# Mutations in a nanobody designed against FabG

The target is the bacterial 3-oxoacyl-[acyl-carrier-protein] reductase FabG: MANLKGKVAVVTGSSRGIGAAIAQRLAADGAAVVVNYVASADKAQAVVERIRQAGGKAVAIQADMGDWSQAQMLVQKAVPEYGRLDILVNNAVQEVGREPIEDLTEEFTHKQFAVNVIGPIAAMQAAAPLLPEGGRIINISSCVTVHPVPWSTVYSATKAGIEAATRSLAAELGPRNITVNTIGVGFTKTDLIGTNTKEQDDALIARTPLGRIGEPEDIADAVSLLASSDSRWITGQLVLASGGIVP

The starting binder is a 124-residue nanobody: QVQLVESGGGLVQPGGSLRLSCVASGFPDRLLPNLTMGWFRQAPGKEREGLSLIDLADPSYTSYSDSVKGRFTISRDNAKNTVYLQMNSLKPEDTAVYYCVAVLIFATGPESYWGQGTQVTVSS

Folding the sequences together gives this model.
């Protein structure tokens, strides 16, 4: 396990799914964790209570990552809550459906970019002056930026956009020994997807070299790796944590 | 409209062979290589059982259930948008309705498409 004692992490969109698993893992590593939610205060508090029952430190803070000022406020709150900021994980995402090109609307497109791109950039802007030498920014993307699927034009554009922003910020913050990386996730049981049927799981498994459906904890463990001091030479990278799936 | 049409079912004696075919249509041509296709069956009073899957882009990604491994072979002909199930050494226990299935993976996850089914009856 990574040693994050004395460190402080902000994990956006961490009331459920992958984000909750990330928050719990970083707390198990010893970090104090800011848990983020928009609407589900009960779910966010349940994550905080689970962390505290395991002996960790956490607090839940409401912020809509589609709002520039709220994204910055969330990150800044790490200082009055825990005295510092060491790790920013941008995990919040606007829920995606199918987006055939003929069905796209301006409103849908703006909403996707606000949550998936602009909010994370606002968060990174607020984090940059707060992060000490050895700090970490970890952005959650999707394997579909490398292995494309149809009906994902806006979603794929937003995730590829944050991957490019990652490379640029990594170059900028490298002189301060701050790493900025992206994890491209595959499909998990509590991902953006509801419960799959047997044939759906079988199809994912058949296309996955590691031979199983991913769990939120698989992603959380990859985040822990990139948050640890052992990742100090890894920056500006897209790391696929997908079981090797080619959809 | 997406359609899967099975054929090749029928009555056969124990120890015999059948070849099922499933023709996929209504998928955009660009998506056909991204299909995972395969076969399920449902015997009377039993749950639907998965038998075999094949990736149309890379047929080295194939799988078989233990109940049919060694007896059934899945294959594909992408030029005809067709998947086959060669069934050898048939037993009375293989009597069922056989369904073709296709799965496409979207950013939101996988979605399934089913054929109407074809009856296979193994009896003397």
């Amino acid at each position: 396990m990574a040693n994050l004692k004395g460190k402080v992490a902000v994990v956006t969109g961490s009331s459920r799914g992958i984000g909750a698993a990330i928050a719990q893992r970083l707390a198990a590593d010893g970090a104090a964790v800011v848990v983020n939610y928009v609407a589900s205060a009960d779910k966010a508090q349940a994550v905080v209570e689970r962390i505290r029952q395991a002996g960790g430190k956490a607090v839940a803070i409401q912020a809509d990552m589609g709002d520039w000022s709220q994204a910055q406020m969330l990150v800044q709150k790490a200082v009055p809550e825990y005295g510092r900021l060491d790790i920013l994980v941008n995990n919040a995402v606007q829920e995606v459906g199918r987006e055939p090109i003929e069905d796209l609307t301006e409103e849908f497109t703006h909403k996707q970019f606000a949550v998936n791109v602009i909010g994370p950039i606002a968060a990174m802007q607020a984090a940059a002056p707060l992060l000490p030498e050895g700090g970490r920014i970890i952005n959650i993307s999707s394997c579909v930026t490398v292995h494309p699927v149809p009906w994902s034009t806006v979603y794929s554009a937003t995730k590829a956009g944050i991957e490019a922003a990652t490379r640029s910020l990594a170059a900028e913050l490298g002189p301060r020994n701050i790493t900025v990386n992206t994890i491209g996730v595959g499909f998990t049981k509590t991902d953006l997807i509801g419960t799959n049927t047997k044939e759906q799981d079988d199809a994912l498994i058949a296309r996955t070299p590691l031979g199983r459906i991913g769990e939120p904890e698989d992603i959380a463990d990859a985040v822990s790796l990139l948050a640890s001091s052992d990742s100090r030479w890894i920056t500006g990278q897209l790391v696929l944590a997908s079981g090797g799936i080619v959809p | 409209q997406v359609q899967l049409v099975e054929s090749g079912g029928g009555l056969v004696q124990p120890g015999g062979s059948l070849r099922l075919s499933c023709v996929a249509s209504g998928f955009p041509d660009r998506l056909l290589p991204n299909l995972t296709m395969g076969w399920f069956r449902q015997a009377p009073g039993k749950e639907r059982e998965g038998l075999s899957l094949i990736d149309l882009a890379d047929p080295s990604y194939t799988s078989y259930s233990d109940s049919v491994k060694g007896r059934f072979t899945i294959s594909r002909d992408n030029a005809k948008n067709t998947v086959y199930l060669q069934m050898n050494s048939l037993k009375p226990e293989d009597t069922a309705v056989y369904y073709c299935v296709a799965v496409l993976i979207f950013a939101t996850g996988p979605e399934s498409y089913w054929g109407q089914g074809t009856q296979v009856t193994v009896s003397s």

The site on FabG includes a helix carrying Glu199, Gln200, Ala203, Leu204 and Arg207, along with loops presenting Val96 to Arg98, Pro150, Trp151, Phe187 and Pro247. Numbering is sequential along each chain and follows no antibody scheme. All structures and outcomes here are computed, not measured.

## Ile105 to His and Glu111 to Lys

This CDR3 pair gives a far poorer predicted binder than the start. Originally, Ile105 lies against FabG's Phe187, Leu204 and Pro247, and Glu111 forms a salt bridge with its Arg98. The candidate cannot be placed reliably, so either a polar ring in a hydrophobic patch or the reversed charge could be responsible.

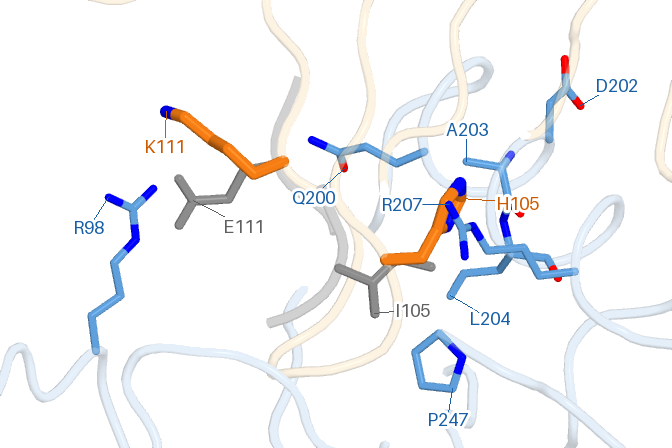
Ile105 to His and Glu111 to Lys laid onto the earlier pose, with old side chains gray, new ones orange, and FabG residues including Arg98 and Leu204 blue. In every panel, a dashed line is a polar contact in that particular model; the text goes by what most predictions agree on, which may be fewer bonds.

## Ser112 to Arg

Putting Arg at this CDR3 position causes a large predicted loss. Ser112 hydrogen-bonds to the target's Glu199 and Gln200, whereas the mutant has no dependable binding geometry. Although Arg complements glutamate in charge, it is probably too long for this spot.

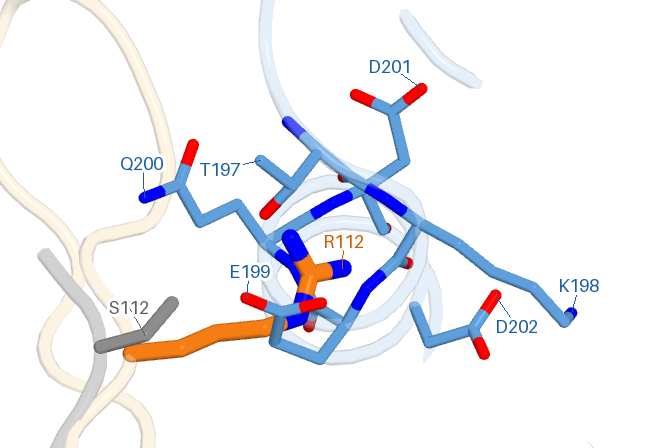
Ser112 to Arg laid onto the earlier pose, beside FabG's Glu199 and Gln200.

## Leu53 to Ile and Val103 to His

With these mutations, the modelled interface deteriorates sharply. In the start, Leu53 of CDR2 touches FabG's Asp202, and Val103 of CDR3 meets its Glu199 and Ala203. Histidine may crowd that helix, but the new placement is uncertain and neither mutation is tested alone.

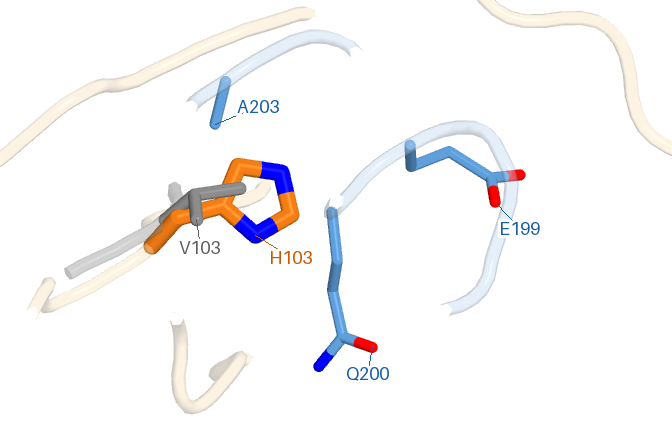
Val103 to His near FabG's Glu199, Gln200 and Ala203.

## Thr36 to Val and Glu111 to Lys

Predicted affinity is about the same with this pair, so the start remains the best design so far. In CDR1, Val36 stays against the target's Ala203 and Arg207 but lacks threonine's hydrogen bond to the latter. Lys111 replaces the salt bridge with a like charge beside FabG's Arg98.

New contacts elsewhere, including a backbone hydrogen bond from binder Pro33 to target Arg207, may compensate. Since Lys111 is tolerated here, His105 becomes the likelier cause of the first candidate's loss.

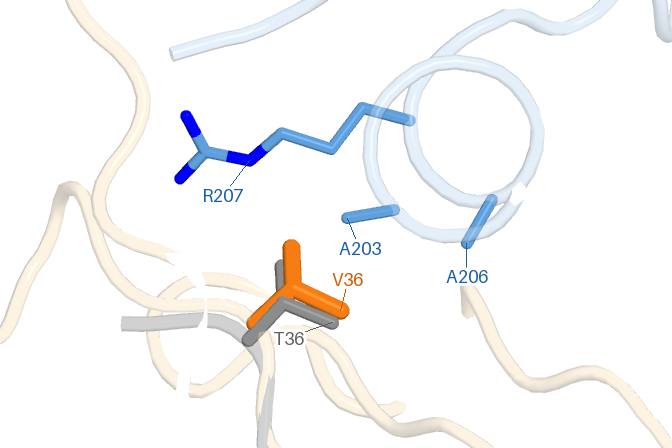
Thr36 to Val beside FabG's Ala203, Ala206 and Arg207.

## Phe106 to Leu

Leucine at this CDR3 position makes a better predicted binder and is carried forward. Phe106 touches FabG's Arg98, Pro150 and Trp151. Leu106 keeps the proline and tryptophan contacts, and the binder's Leu104 now reaches Trp151 too. The smaller hydrophobic side chain may let the loop settle more comfortably.

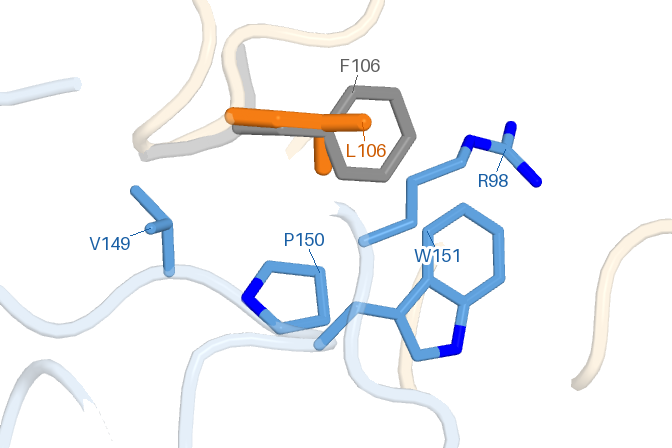
Phe106 to Leu with FabG's Arg98, Pro150 and Trp151.

## Arg30 to Tyr

This CDR1 mutation brings a large predicted gain and joins Leu106 in the best design so far. Arg30 has no consistent partner, while Tyr30 rests against the target's Pro150 and Trp151 and hydrogen-bonds to Trp151.

Aromatic rings pair well with proline and tryptophan surfaces, and tyrosine also offers a polar hydroxyl. That apparently outweighs the binder's Leu104 leaving Trp151 and its Leu106 leaving Pro150.

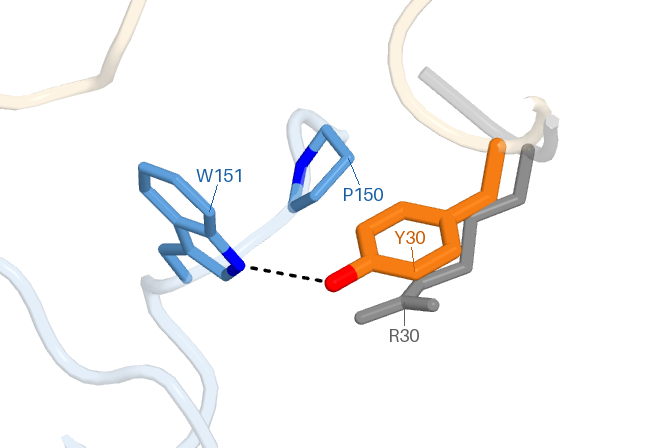
Arg30 to Tyr beside FabG's Pro150 and Trp151.

## Thr108 to Ser

Serine here leaves the modelled interface essentially unchanged and is not kept. Both residues lie along FabG's Val96 and Gly97, suggesting that threonine's methyl group adds little at this point in CDR3.

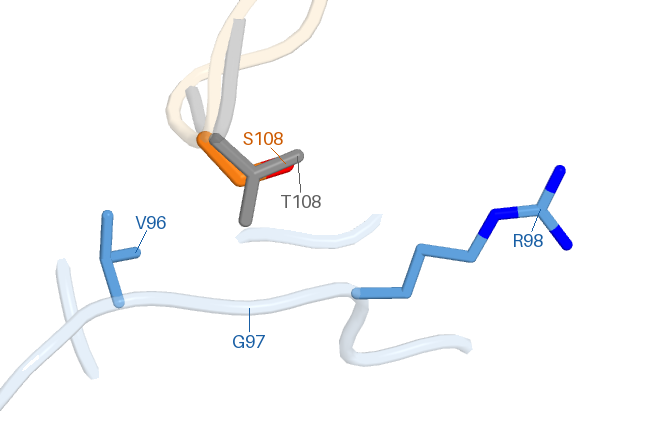
Thr108 to Ser beside FabG's Val96, Gly97 and Arg98.

## Tyr30 to Leu and Leu106 to Phe

Predicted affinity decreases steeply with this combination. Leu30 makes no lasting contact, giving up tyrosine's packing and hydrogen bond, while Phe106 touches the target's Pro150 and Trp151. Binder Pro33 also loses its backbone bond to target Arg207. Each mutation removes a residue that helped when introduced alone, so both may contribute.

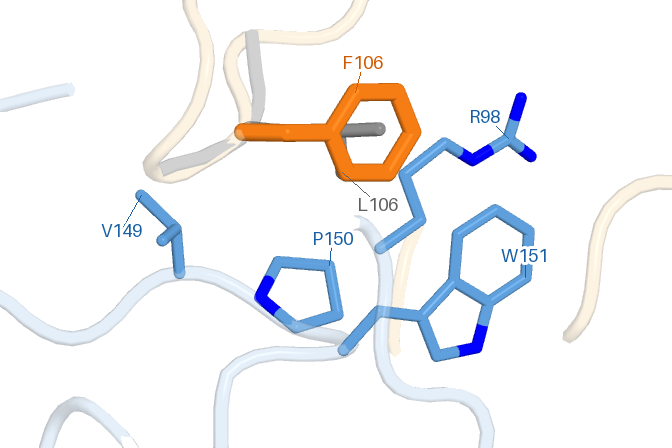
Leu106 to Phe near FabG's Pro150 and Trp151.

## Thr108 to Ile

The isoleucine candidate is level with the best design so far in predicted binding, and Thr108 stays. Contact is again with FabG's Val96 and Gly97. With Ser, Thr and Ile performing alike, the hydroxyl seems dispensable.

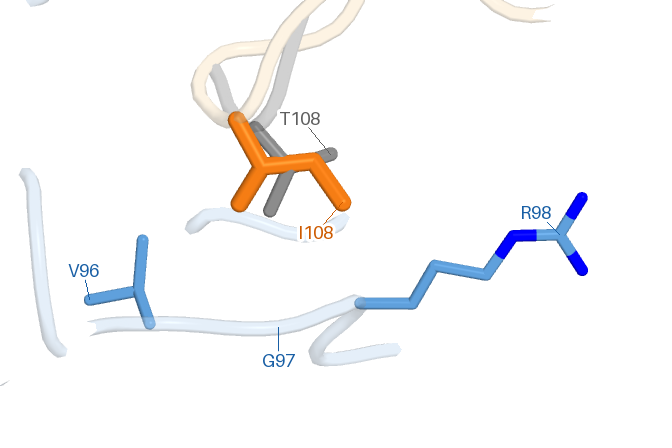
Thr108 to Ile alongside FabG's Val96, Gly97 and Arg98.

## Thr36 to Trp

Tryptophan at this position yields a poorer predicted binder. It spreads across the target's Ala203, Ala206 and Arg207, but threonine's hydrogen bond to Arg207 disappears, as do those from the backbone of binder Pro33 and Leu35. Because Val36 is tolerated in an earlier pair, bulk is a likelier problem than the missing hydroxyl.

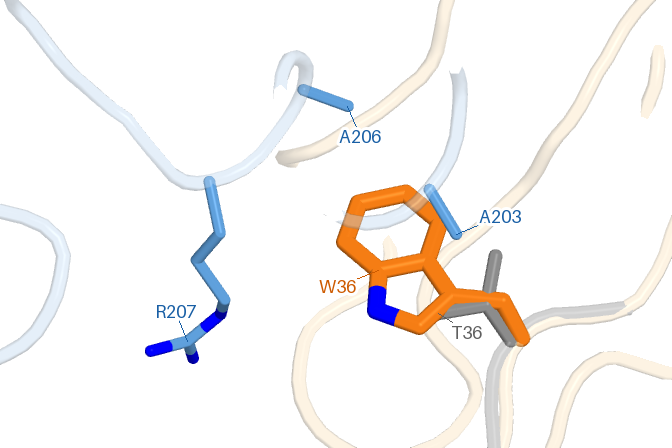
Thr36 to Trp with FabG's Ala203, Ala206 and Arg207.

## Leu35 to Ile and Ser112 to Asp

Together these produce a predicted loss and are set aside. Ile35 in CDR1 preserves the backbone bond to FabG's Arg207. Asp112 still bonds to the target's Gln200, but puts a negative charge beside Glu199, formerly a hydrogen-bond partner. Repulsion plausibly outweighs a new salt bridge from binder Arg48 to that glutamate.

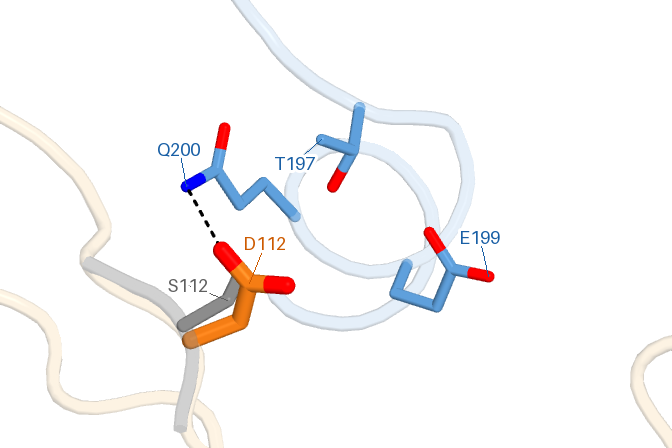
Ser112 to Asp near FabG's Glu199 and Gln200.

## Leu106 to Ile and Gly109 to Asp

The modelled interface deteriorates with this CDR3 pair. Ile106 still meets FabG's Trp151, and position 109 merely goes from grazing its Phe187 to grazing its Ile193. Elsewhere, binder Tyr30 and Tyr113 lose their hydrogen bonds to target Trp151 and Arg98, respectively. Altered branching or the loss of a flexible glycine could be shifting the loop.

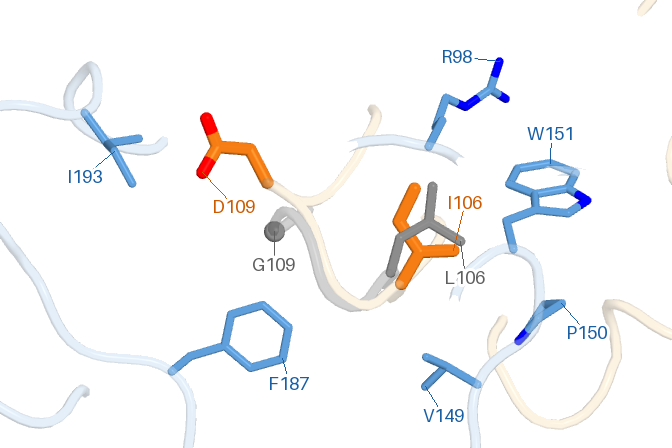
Leu106 to Ile and Gly109 to Asp with FabG's Trp151, Phe187 and Ile193.

## Leu31 to Ala and Ile105 to Leu

Predicted affinity decreases when these are combined. Leu31 in CDR1 covers the target's Pro150 and Trp151, whereas alanine only brushes Pro150. Leu105 retains FabG's Phe187, Leu204 and Arg207 but misses Ala203 and Pro247. Thinner hydrophobic packing at either position could explain the result, despite some new contacts elsewhere.

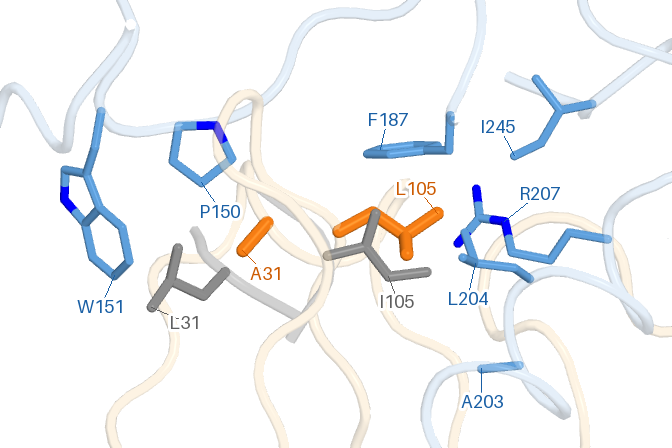
Leu31 to Ala and Ile105 to Leu with FabG's Pro150, Trp151, Phe187 and Leu204.

## Leu35 to Ile and Tyr61 to Arg

This candidate is a better predicted binder, and both mutations are kept. Ile35 makes the same backbone bond to FabG's Arg207 as leucine. In CDR2, Tyr61 only skims the target's Ala206, and Arg61 finds no stable partner. These contacts do not explain the gain, and neither mutation can be credited alone.

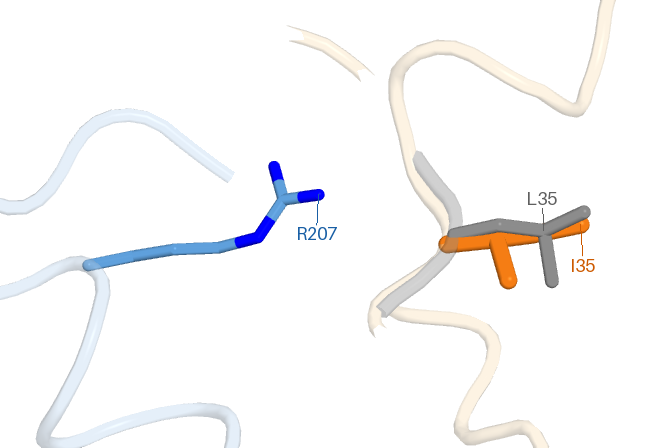
Leu35 to Ile beside FabG's Arg207.

## The overall best design and what the predictions favor

The top-ranked variant combines Arg30 to Tyr, Leu35 to Ile, Tyr61 to Arg and Phe106 to Leu. It is a far better predicted binder than the start, with a confidently modelled interface.

Its sequence is: QVQLVESGGGLVQPGGSLRLSCVASGFPDYLLPNITMGWFRQAPGKEREGLSLIDLADPSRTSYSDSVKGRFTISRDNAKNTVYLQMNSLKPEDTAVYYCVAVLILATGPESYWGQGTQVTVSS

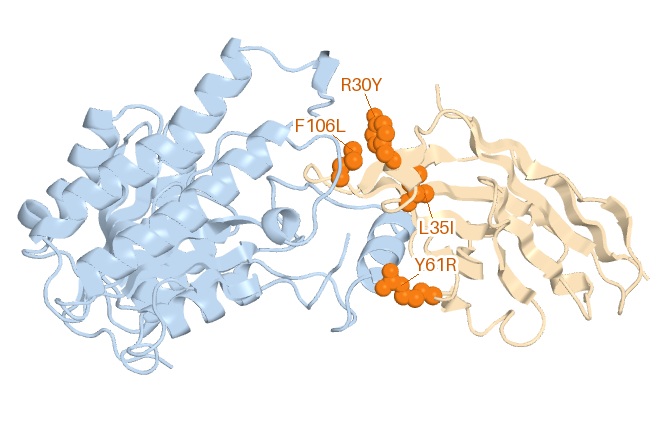
The final complex, with FabG pale blue, the nanobody pale orange, and side chains that differ from the start as orange spheres.

The predictions favor covering FabG's Pro150 and Trp151 with tyrosine at binder position 30 and leucines at 31 and 106. They also favor hydrophobic Ile105 against the target's Phe187, Leu204 and Pro247.

Along the helix, FabG's Arg207 is held by the binder's Asp55, a compact residue at 36, and the backbone at 33 and 35. The target's Glu199 and Gln200 suit the binder's small Val103 and neutral, polar Ser112. Binder position 108 is permissive, and the Glu111 salt bridge may be expendable.

The predictions argue against bulk at 36 and Arg at 112. Less certainly, since the evidence comes from paired mutations, they also disfavor Asp at 112 or 109, His at 103 or 105, and trimming Leu31.